# Mutating a nanobody against a Vibrio OmpA family protein

The target is an OmpA family protein from Vibrio, possibly a single domain of it.

Target sequence: MQDEKIEKVEATNATESCTFDKNSMSLVLHYDTNEHYLTNVHKQAISKYLELVNEDKRILVEGHTDDVGSQAYNKSLSLRRASTASKYLKKDLGLGNRIVEKAFGESAPICKVNENKLSGCNRRVVLTIE

Starting nanobody, numbered sequentially along the chain: QVQLVETGGGSVQAGDSLTLSCAASERTSSFFRMGWYRQVPGKEREPVAALIIRRGLINYADSVEGRFTISRDNAKNTMYLRMSSLKPEDTAVYYCAALLVRDGEPVKLYWGQGTQVTVSS

Here is the predicted structure of the unmutated complex.
Amino acid sequence: MQDEKIEKVEATNATESCTFDKNSMSLVLHYDTNEHYLTNVHKQAISKYLELVNEDKRILVEGHTDDVGSQAYNKSLSLRRASTASKYLKKDLGLGNRIVEKAFGESAPICKVNENKLSGCNRRVVLTIE
Amino acid sequence: QVQLVETGGGSVQAGDSLTLSCAASERTSSFFRMGWYRQVPGKEREPVAALIIRRGLINYADSVEGRFTISRDNAKNTMYLRMSSLKPEDTAVYYCAALLVRDGEPVKLYWGQGTQVTVSS
């Protein structure tokens, strides 16, 4: 059995719209405010990410928002983000029976809004191979 | 420019087998993903079978798993769909599709013209 090396997935956009977390084997897709559709950079990163991971695994798709707006609005936005990413995986990539979708709204932040200018880091979809 | 040409469609009886072919204008190893879709009039196209080329990952729709088999012949730049134990509900236009992913270019799903499969009771 050949050992599989973990490689960094590189985003092609200078604004860092995608990042790879080597520890969790997760791909993070970043979004602008109120956006929920996949960009071409997102699709490129998804393709590279899927080349790195093992067969026969499910893909968890999590939607997240920043804390701007109501919790109800943000739950809905996070669902739209997760749903559009999941639809791409299911329909365009044909992986329908492997996809598990969750939406968190603003409830699982990874960045501190008040201390930095990185408030956009929470606007994301996270793909994880389980 | 990617071109895909389906052949092998036709009319058969329930329980019969049929094999569809998709000839590609580029080497099949150049695509990230190839697959088969089908469409019944009035409904959206739905994926039937998908192959992520470099991983060899194959995924089937639940409705065809165990009955349909996707494969490819790299020397002929051709993908196949072997359909066994056909049912009237498999009646549809079948499309071959391929996804080409290149740095700096739009990710796009390319389609063939479609081939009709009709399964009679």
């Amino acid at each position: 059995m050949q050992d599989e090396k973990i490689e960094k997935v590189e985003a092609t956009n200078a604004t860092e719209s995608c990042t790879f977390d080597k520890n969790s084997m997760s791909l993070v897709l970043h979004y602008d405010t109120n956006e929920h559709y996949l960009t071409n950079v997102h699709k490129q990163a998804i393709s590279k990410y899927l080349e790195l991971v093992n067969e026969d695994k499910r893909i968890l798709v999590e939607g997240h928002t920043d804390d701007v707006g109501s919790q109800a609005y943000n739950k809905s936005l996070s669902l739209r983000r997760a749903s559009t990413a999941s639809k791409y995986l299911k329909k365009d990539l044909g992986l329908g029976n492997r996809i598990v979708e969750k939406a968190f709204g603003e409830s699982a932040p990874i960045c501190k809004v008040n201390e930095n200018k990185l408030s956009g880091c929470n606007r994301r979809v996270v793909l994880t191979i389980e | 420019q990617v071109q895909l040409v389906e052949t092998g469609g036709g009319s058969v009886q329930a329980g019969d087998s049929l094999t569809l072919s998709c000839a590609a204008s580029e080497r099949t190893s150049s695509f990230f993903r190839m697959g088969w879709y089908r469409q019944v009039p009035g409904k959206e196209r739905e994926p039937v079978a998908a192959l992520i080329i470099r991983r060899g990952l194959i995924n089937y729709a639940d409705s065809v798993e165990g009955r349909f088999t996707i494969s490819r012949d790299n020397a002929k730049n051709t993908m196949y769909l072997r359909m066994s134990s056909l049912k009237p509900e498999d009646t549809a236009v079948y499309y071959c599709a391929a996804l080409l992913v290149r740095d700096g270019e739009p990710v796009k799903l390319y389609w063939g013209q479609g081939t009709q499969v009709t399964v009679s009771s």

All structures and outcomes here are computed predictions, unverified by measurement.

1. How does R55N rate as a change to binding? Beneficial, most likely. In CDR2, R55 rests against the target's E51 and N54. Asparagine keeps the E51 contact and hydrogen-bonds to the target backbone at L50, E51 and V53, while the binder's P47 gains contact with target K91. A short amide probably suits the backbone exposed where this helix gives way to a loop. The mutant becomes the parent.

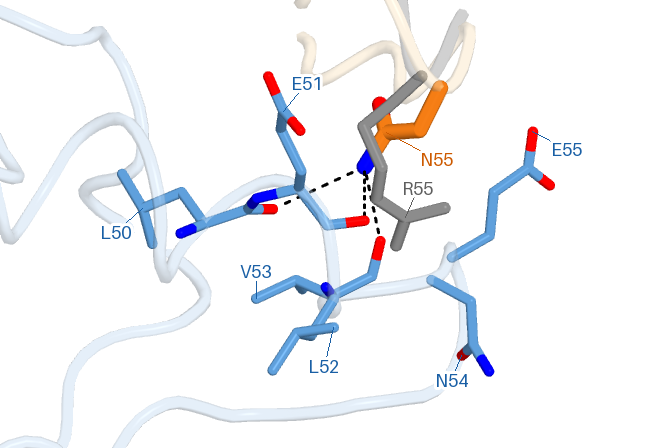
R55N beside target L50, E51, V53 and N54, with the old side chain gray, the new one orange and target residues blue. Dashes in these pictures mark polar contacts in a single prediction; the discussion ignores those that don't recur across predictions.

2. Can L109R be regarded as beneficial for engaging the target? No, in this parent it is predicted to be highly detrimental. L109, in CDR3, only grazes target D92, and with arginine the binder has no reliable placement. The binder's R33 already bonds to the backbone of D92, so a second long, positive side chain may crowd or repel it. The parent stands.

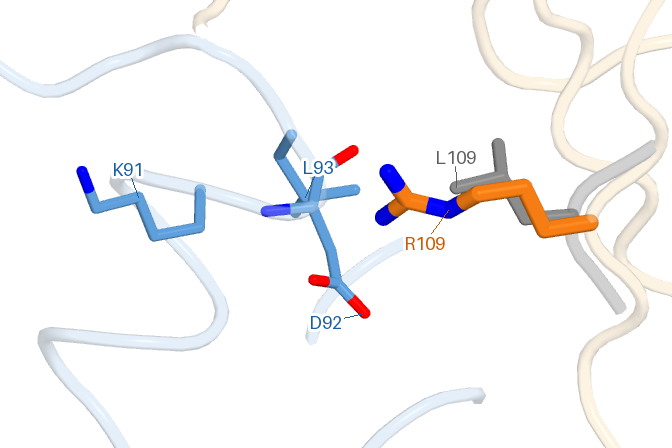
L109R laid onto the parent's pose, with target K91, D92 and L93.

3. Is there any binding benefit from N59P? None: it is a severe predicted liability. N59, in CDR2, hydrogen-bonds to the target's G94 backbone, N97 and R98, and lies against L95 and R98. Proline has no side-chain amide to make those bonds and also constrains the backbone, which may be why the mutant cannot be placed with confidence. N59 stays.

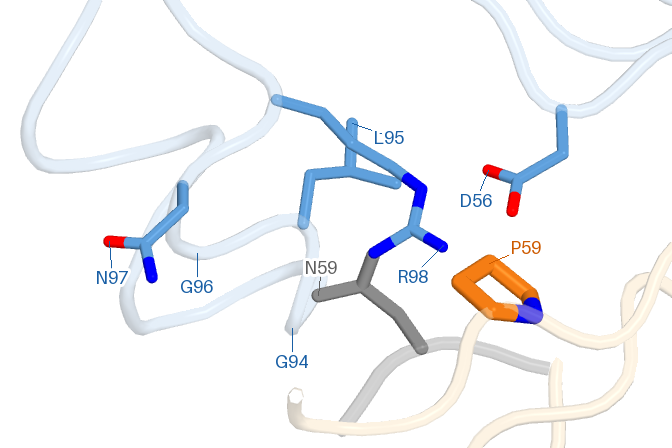
N59P with target G94, L95, N97 and R98.

4. How is the effect of V107N on binding best characterised? Very unfavourable: predicted binding suffers greatly. In CDR3, V107 nestles against target K43 and Q44 while its backbone hydrogen-bonds to N40. The mutant yields no trustworthy complex. Asparagine is probably a poor substitute for a branched, nonpolar group against the carbon stems of these helical residues. V107 is retained.

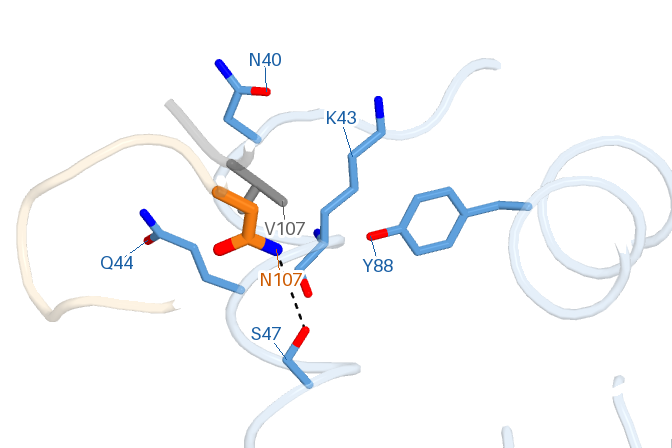
V107N with target N40, K43, Q44 and Y88.

5. Is L109V good or bad news for binding? Bad news: binding is expected to suffer. Leucine's faint contact with target D92 gives way to no lasting contact at this CDR3 position, and the binder's P47 loses its contact with target K91. Valine may simply be too short to reach. The parent is unchanged.

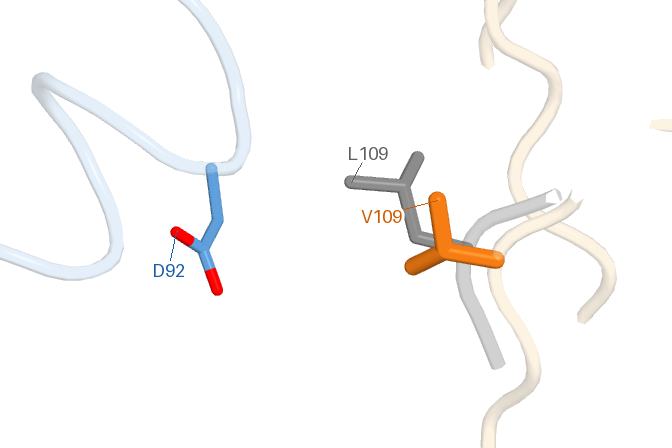
L109V with target D92.

6. How does V107P rate as a modification to the binder? Very harmful to binding, most likely. Valine uses its backbone to bond to target N40 and its side chain to meet K43 and Q44, whereas the proline mutant finds no convincing position on the target. Proline is nonpolar too, but it lacks a backbone NH and may distort this stretch of CDR3. The mutation is dropped.

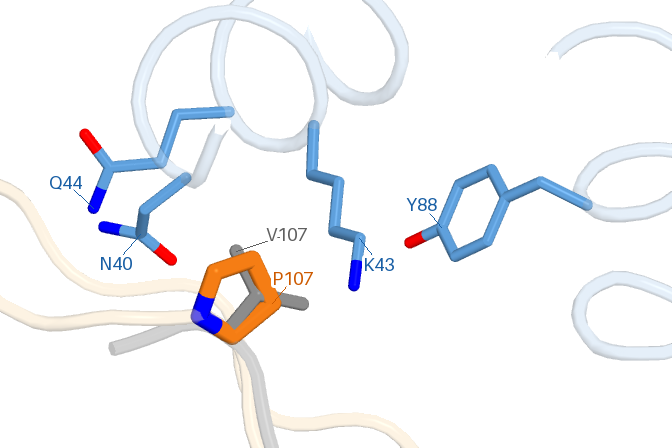
V107P laid onto the parent's pose, with target N40, K43 and Q44.

7. Can L109K be considered helpful for engaging the target? No, it is modelled as strongly detrimental. The parent's leucine brushes target D92, but with lysine the whole binding arrangement becomes uncertain. As in trial 2, a positive charge near the binder's R33 is a plausible cause, though no contacts are available to confirm it. Leucine remains.

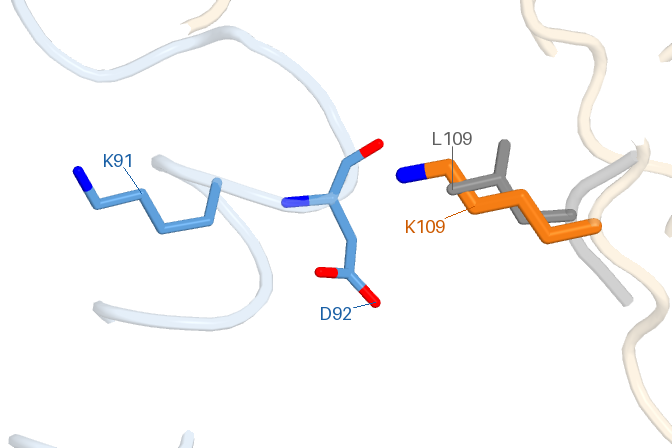
L109K laid onto the parent's pose, with target K91 and D92.

8. Does R54F bring any binding benefit? None, and the predicted cost is large. R54, in CDR2, both leans on target E51 and forms a salt bridge with it. Phenylalanine still touches E51 but cannot pair with its charge, and the binder's N55 loses its bond to the target's L50 backbone. Contact alone appears insufficient here, so the parent keeps R54.

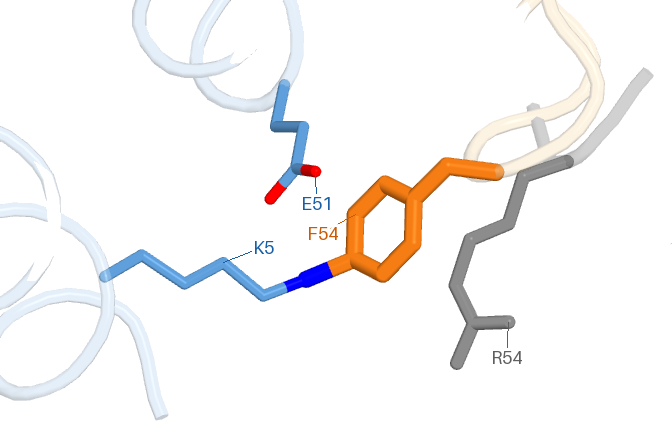
R54F with target K5 and E51.

9. What is the effect of R33Q on binding? Highly favourable: predicted binding improves greatly. In CDR1, R33 bonds to the backbone of target D92 and sits against L93. Glutamine stays against L93 and bonds to that residue's backbone instead. The binder's L99 also gains contact with target L93, and its L109 settles onto target D92. A smaller, neutral side chain may let CDR3 close in. This mutant becomes the parent.

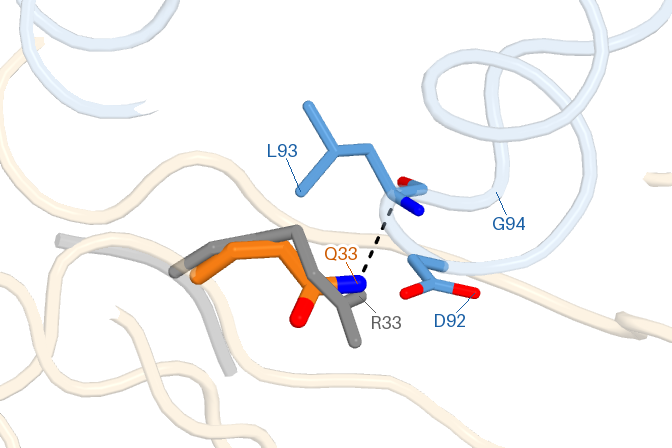
R33Q with target D92, L93 and G94.

10. Is V107S good or bad news for binding? Bad news: computed binding falls sharply. Serine keeps the backbone bond to target N40 and adds a side-chain bond to it, but gives up valine's packing against K43 and Q44. Elsewhere, binder V101 gains contact with target Q44, while binder L99 parts from target L93. The new contacts apparently cannot replace the nonpolar fit, and V107 stays.

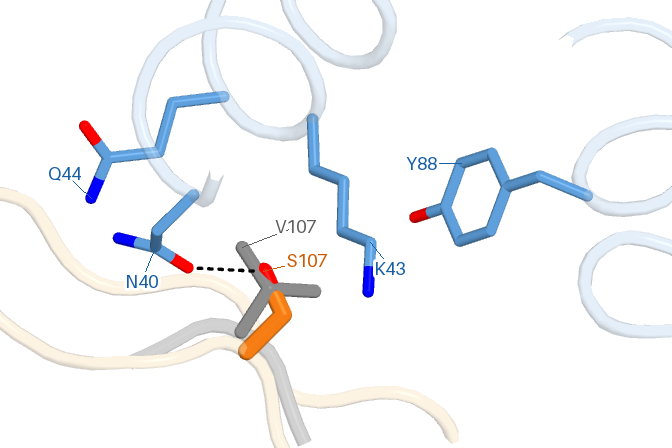
V107S with target N40, K43 and Q44.

11. How does L109I rate as a change to binding? Neutral, most likely. Isoleucine lies against target D92 just as leucine does in this parent. The two side chains are equal in size and both nonpolar, so their different branching seems to matter little. The mutation is not carried forward.

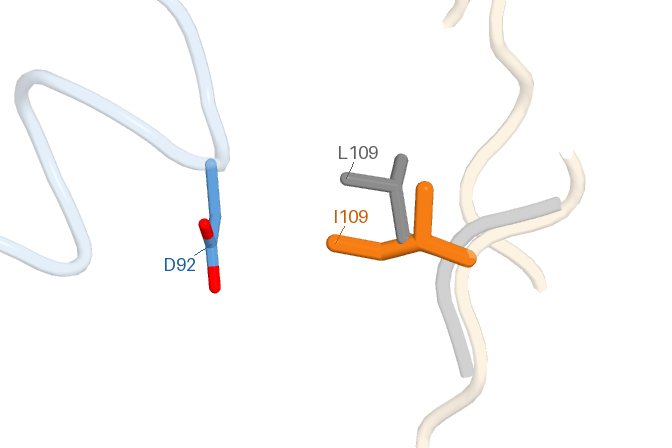
L109I with target D92.

12. Can F32K be regarded as beneficial for engaging the target? No, it is expected to be very detrimental. The ring of F32, in CDR1, covers S47 and L50 on a target helix, and the lysine mutant has no dependable bound structure. A flexible, charged chain is probably ill suited to a patch that includes the nonpolar L50. F32 is kept.

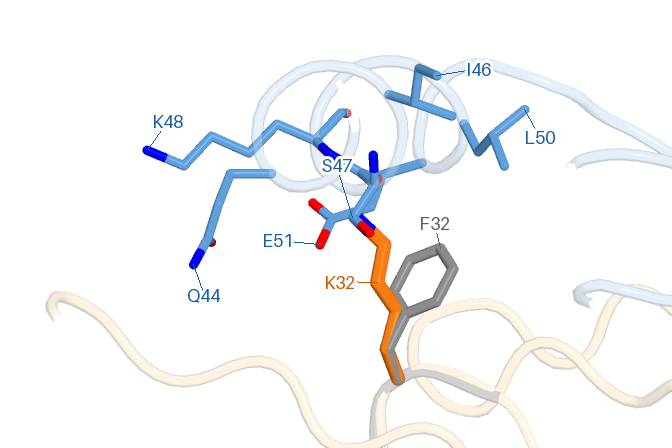
F32K laid onto the parent's pose, with target S47, K48, L50 and E51.

13. Is there any binding benefit from L57G? None: it is a major liability in the prediction. L57, in CDR2, fits against the target's loop residues V53 and N54 and against R98. With glycine, where the binder sits is left unresolved. Removing the side chain probably opens a gap and may also loosen CDR2. The parent stands.

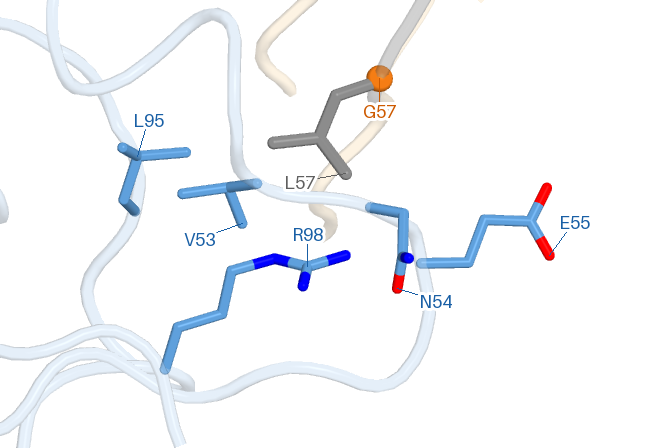
L57G laid onto the parent's pose, with target V53, N54 and R98.

14. How is the effect of I58V best characterised? Neutral: predicted binding is about the same. I58, in CDR2, hydrogen-bonds to target R98 through its backbone, whereas valine only skims target E55 and R98. The contacts do not explain why losing that bond costs so little. The parent keeps I58.

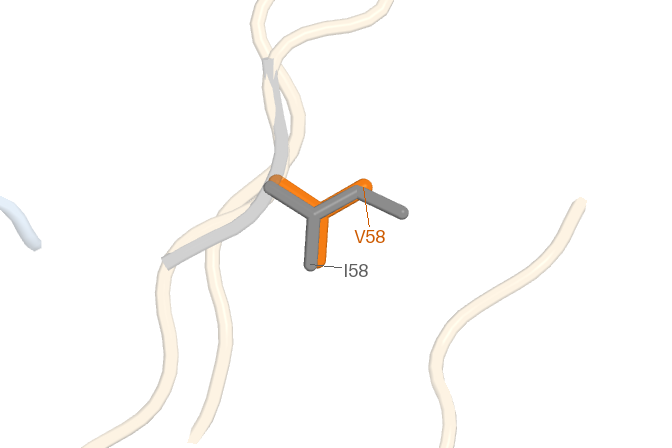
Close-up of I58V, with no target residue near enough to be drawn.

15. Is L109R good or bad news for binding in the present parent? Good news: predicted binding rises. Where leucine merely rests on target D92, arginine forms a salt bridge with it and bonds to its backbone, although binder L99 loses contact with target L93. This parent differs from that of trial 2 only by R33Q, so that mutation accounts for the reversal, perhaps by clearing space and positive charge near D92. L109R is carried forward.

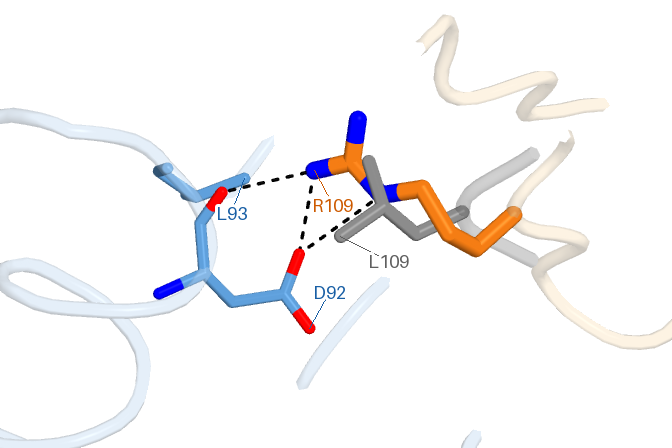
L109R with target D92 and L93.

16. How does D103N rate as a modification to the binder? Very harmful to binding, most likely. D103, in CDR3, forms a salt bridge with target K48, whereas asparagine makes only glancing contact with Q44 and K48. The binder's N59 and Y60 also lose their hydrogen bonds to target N97. Because the two side chains are so alike in shape, the lost charge is the probable cause. D103 stays.

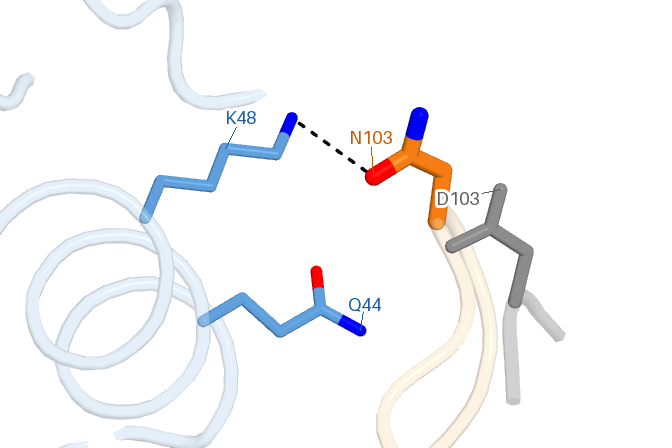
D103N with target Q44 and K48.

The best design overall carries R33Q, R55N and L109R. Its interface is modelled with confidence, and it is predicted to bind far better than the starting nanobody.

Final sequence: QVQLVETGGGSVQAGDSLTLSCAASERTSSFFQMGWYRQVPGKEREPVAALIIRNGLINYADSVEGRFTISRDNAKNTMYLRMSSLKPEDTAVYYCAALLVRDGEPVKRYWGQGTQVTVSS

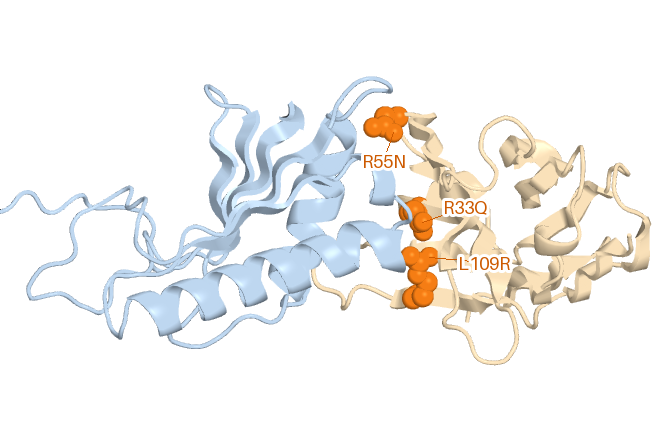
The whole final complex, with the target pale blue, the binder pale orange and the side chains that differ from the start as orange spheres.

What does this target want from a binder? Along the target helix that bears N40 and E51, the predictions favour nonpolar packing supported by matched charges. That means an aromatic residue like binder F32 against target S47 and L50, and a compact, branched one like binder V107 against target K43 and Q44. It also means an acid at binder position 103 for target K48, and arginine at 54 for target E51.

Around the target's helix ends and loops, the predictions favour neutral amides that bond to backbone: binder N55 at target L50, E51 and V53, binder Q33 at target L93, and binder N59 at target G94. A substantial nonpolar side chain at binder position 57 spans target V53, N54 and R98. At binder position 109, arginine is favoured opposite target D92 once position 33 is glutamine.

In the binder, the predictions argue against proline at 59 or 107, small polar residues at 107, lysine at 32, shortening 57 or 109, and removing the charge at 54 or 103. They also disfavour a positive residue at 109 while R33 remains, so a mutation rejected in one parent can deserve another trial after a neighbour changes.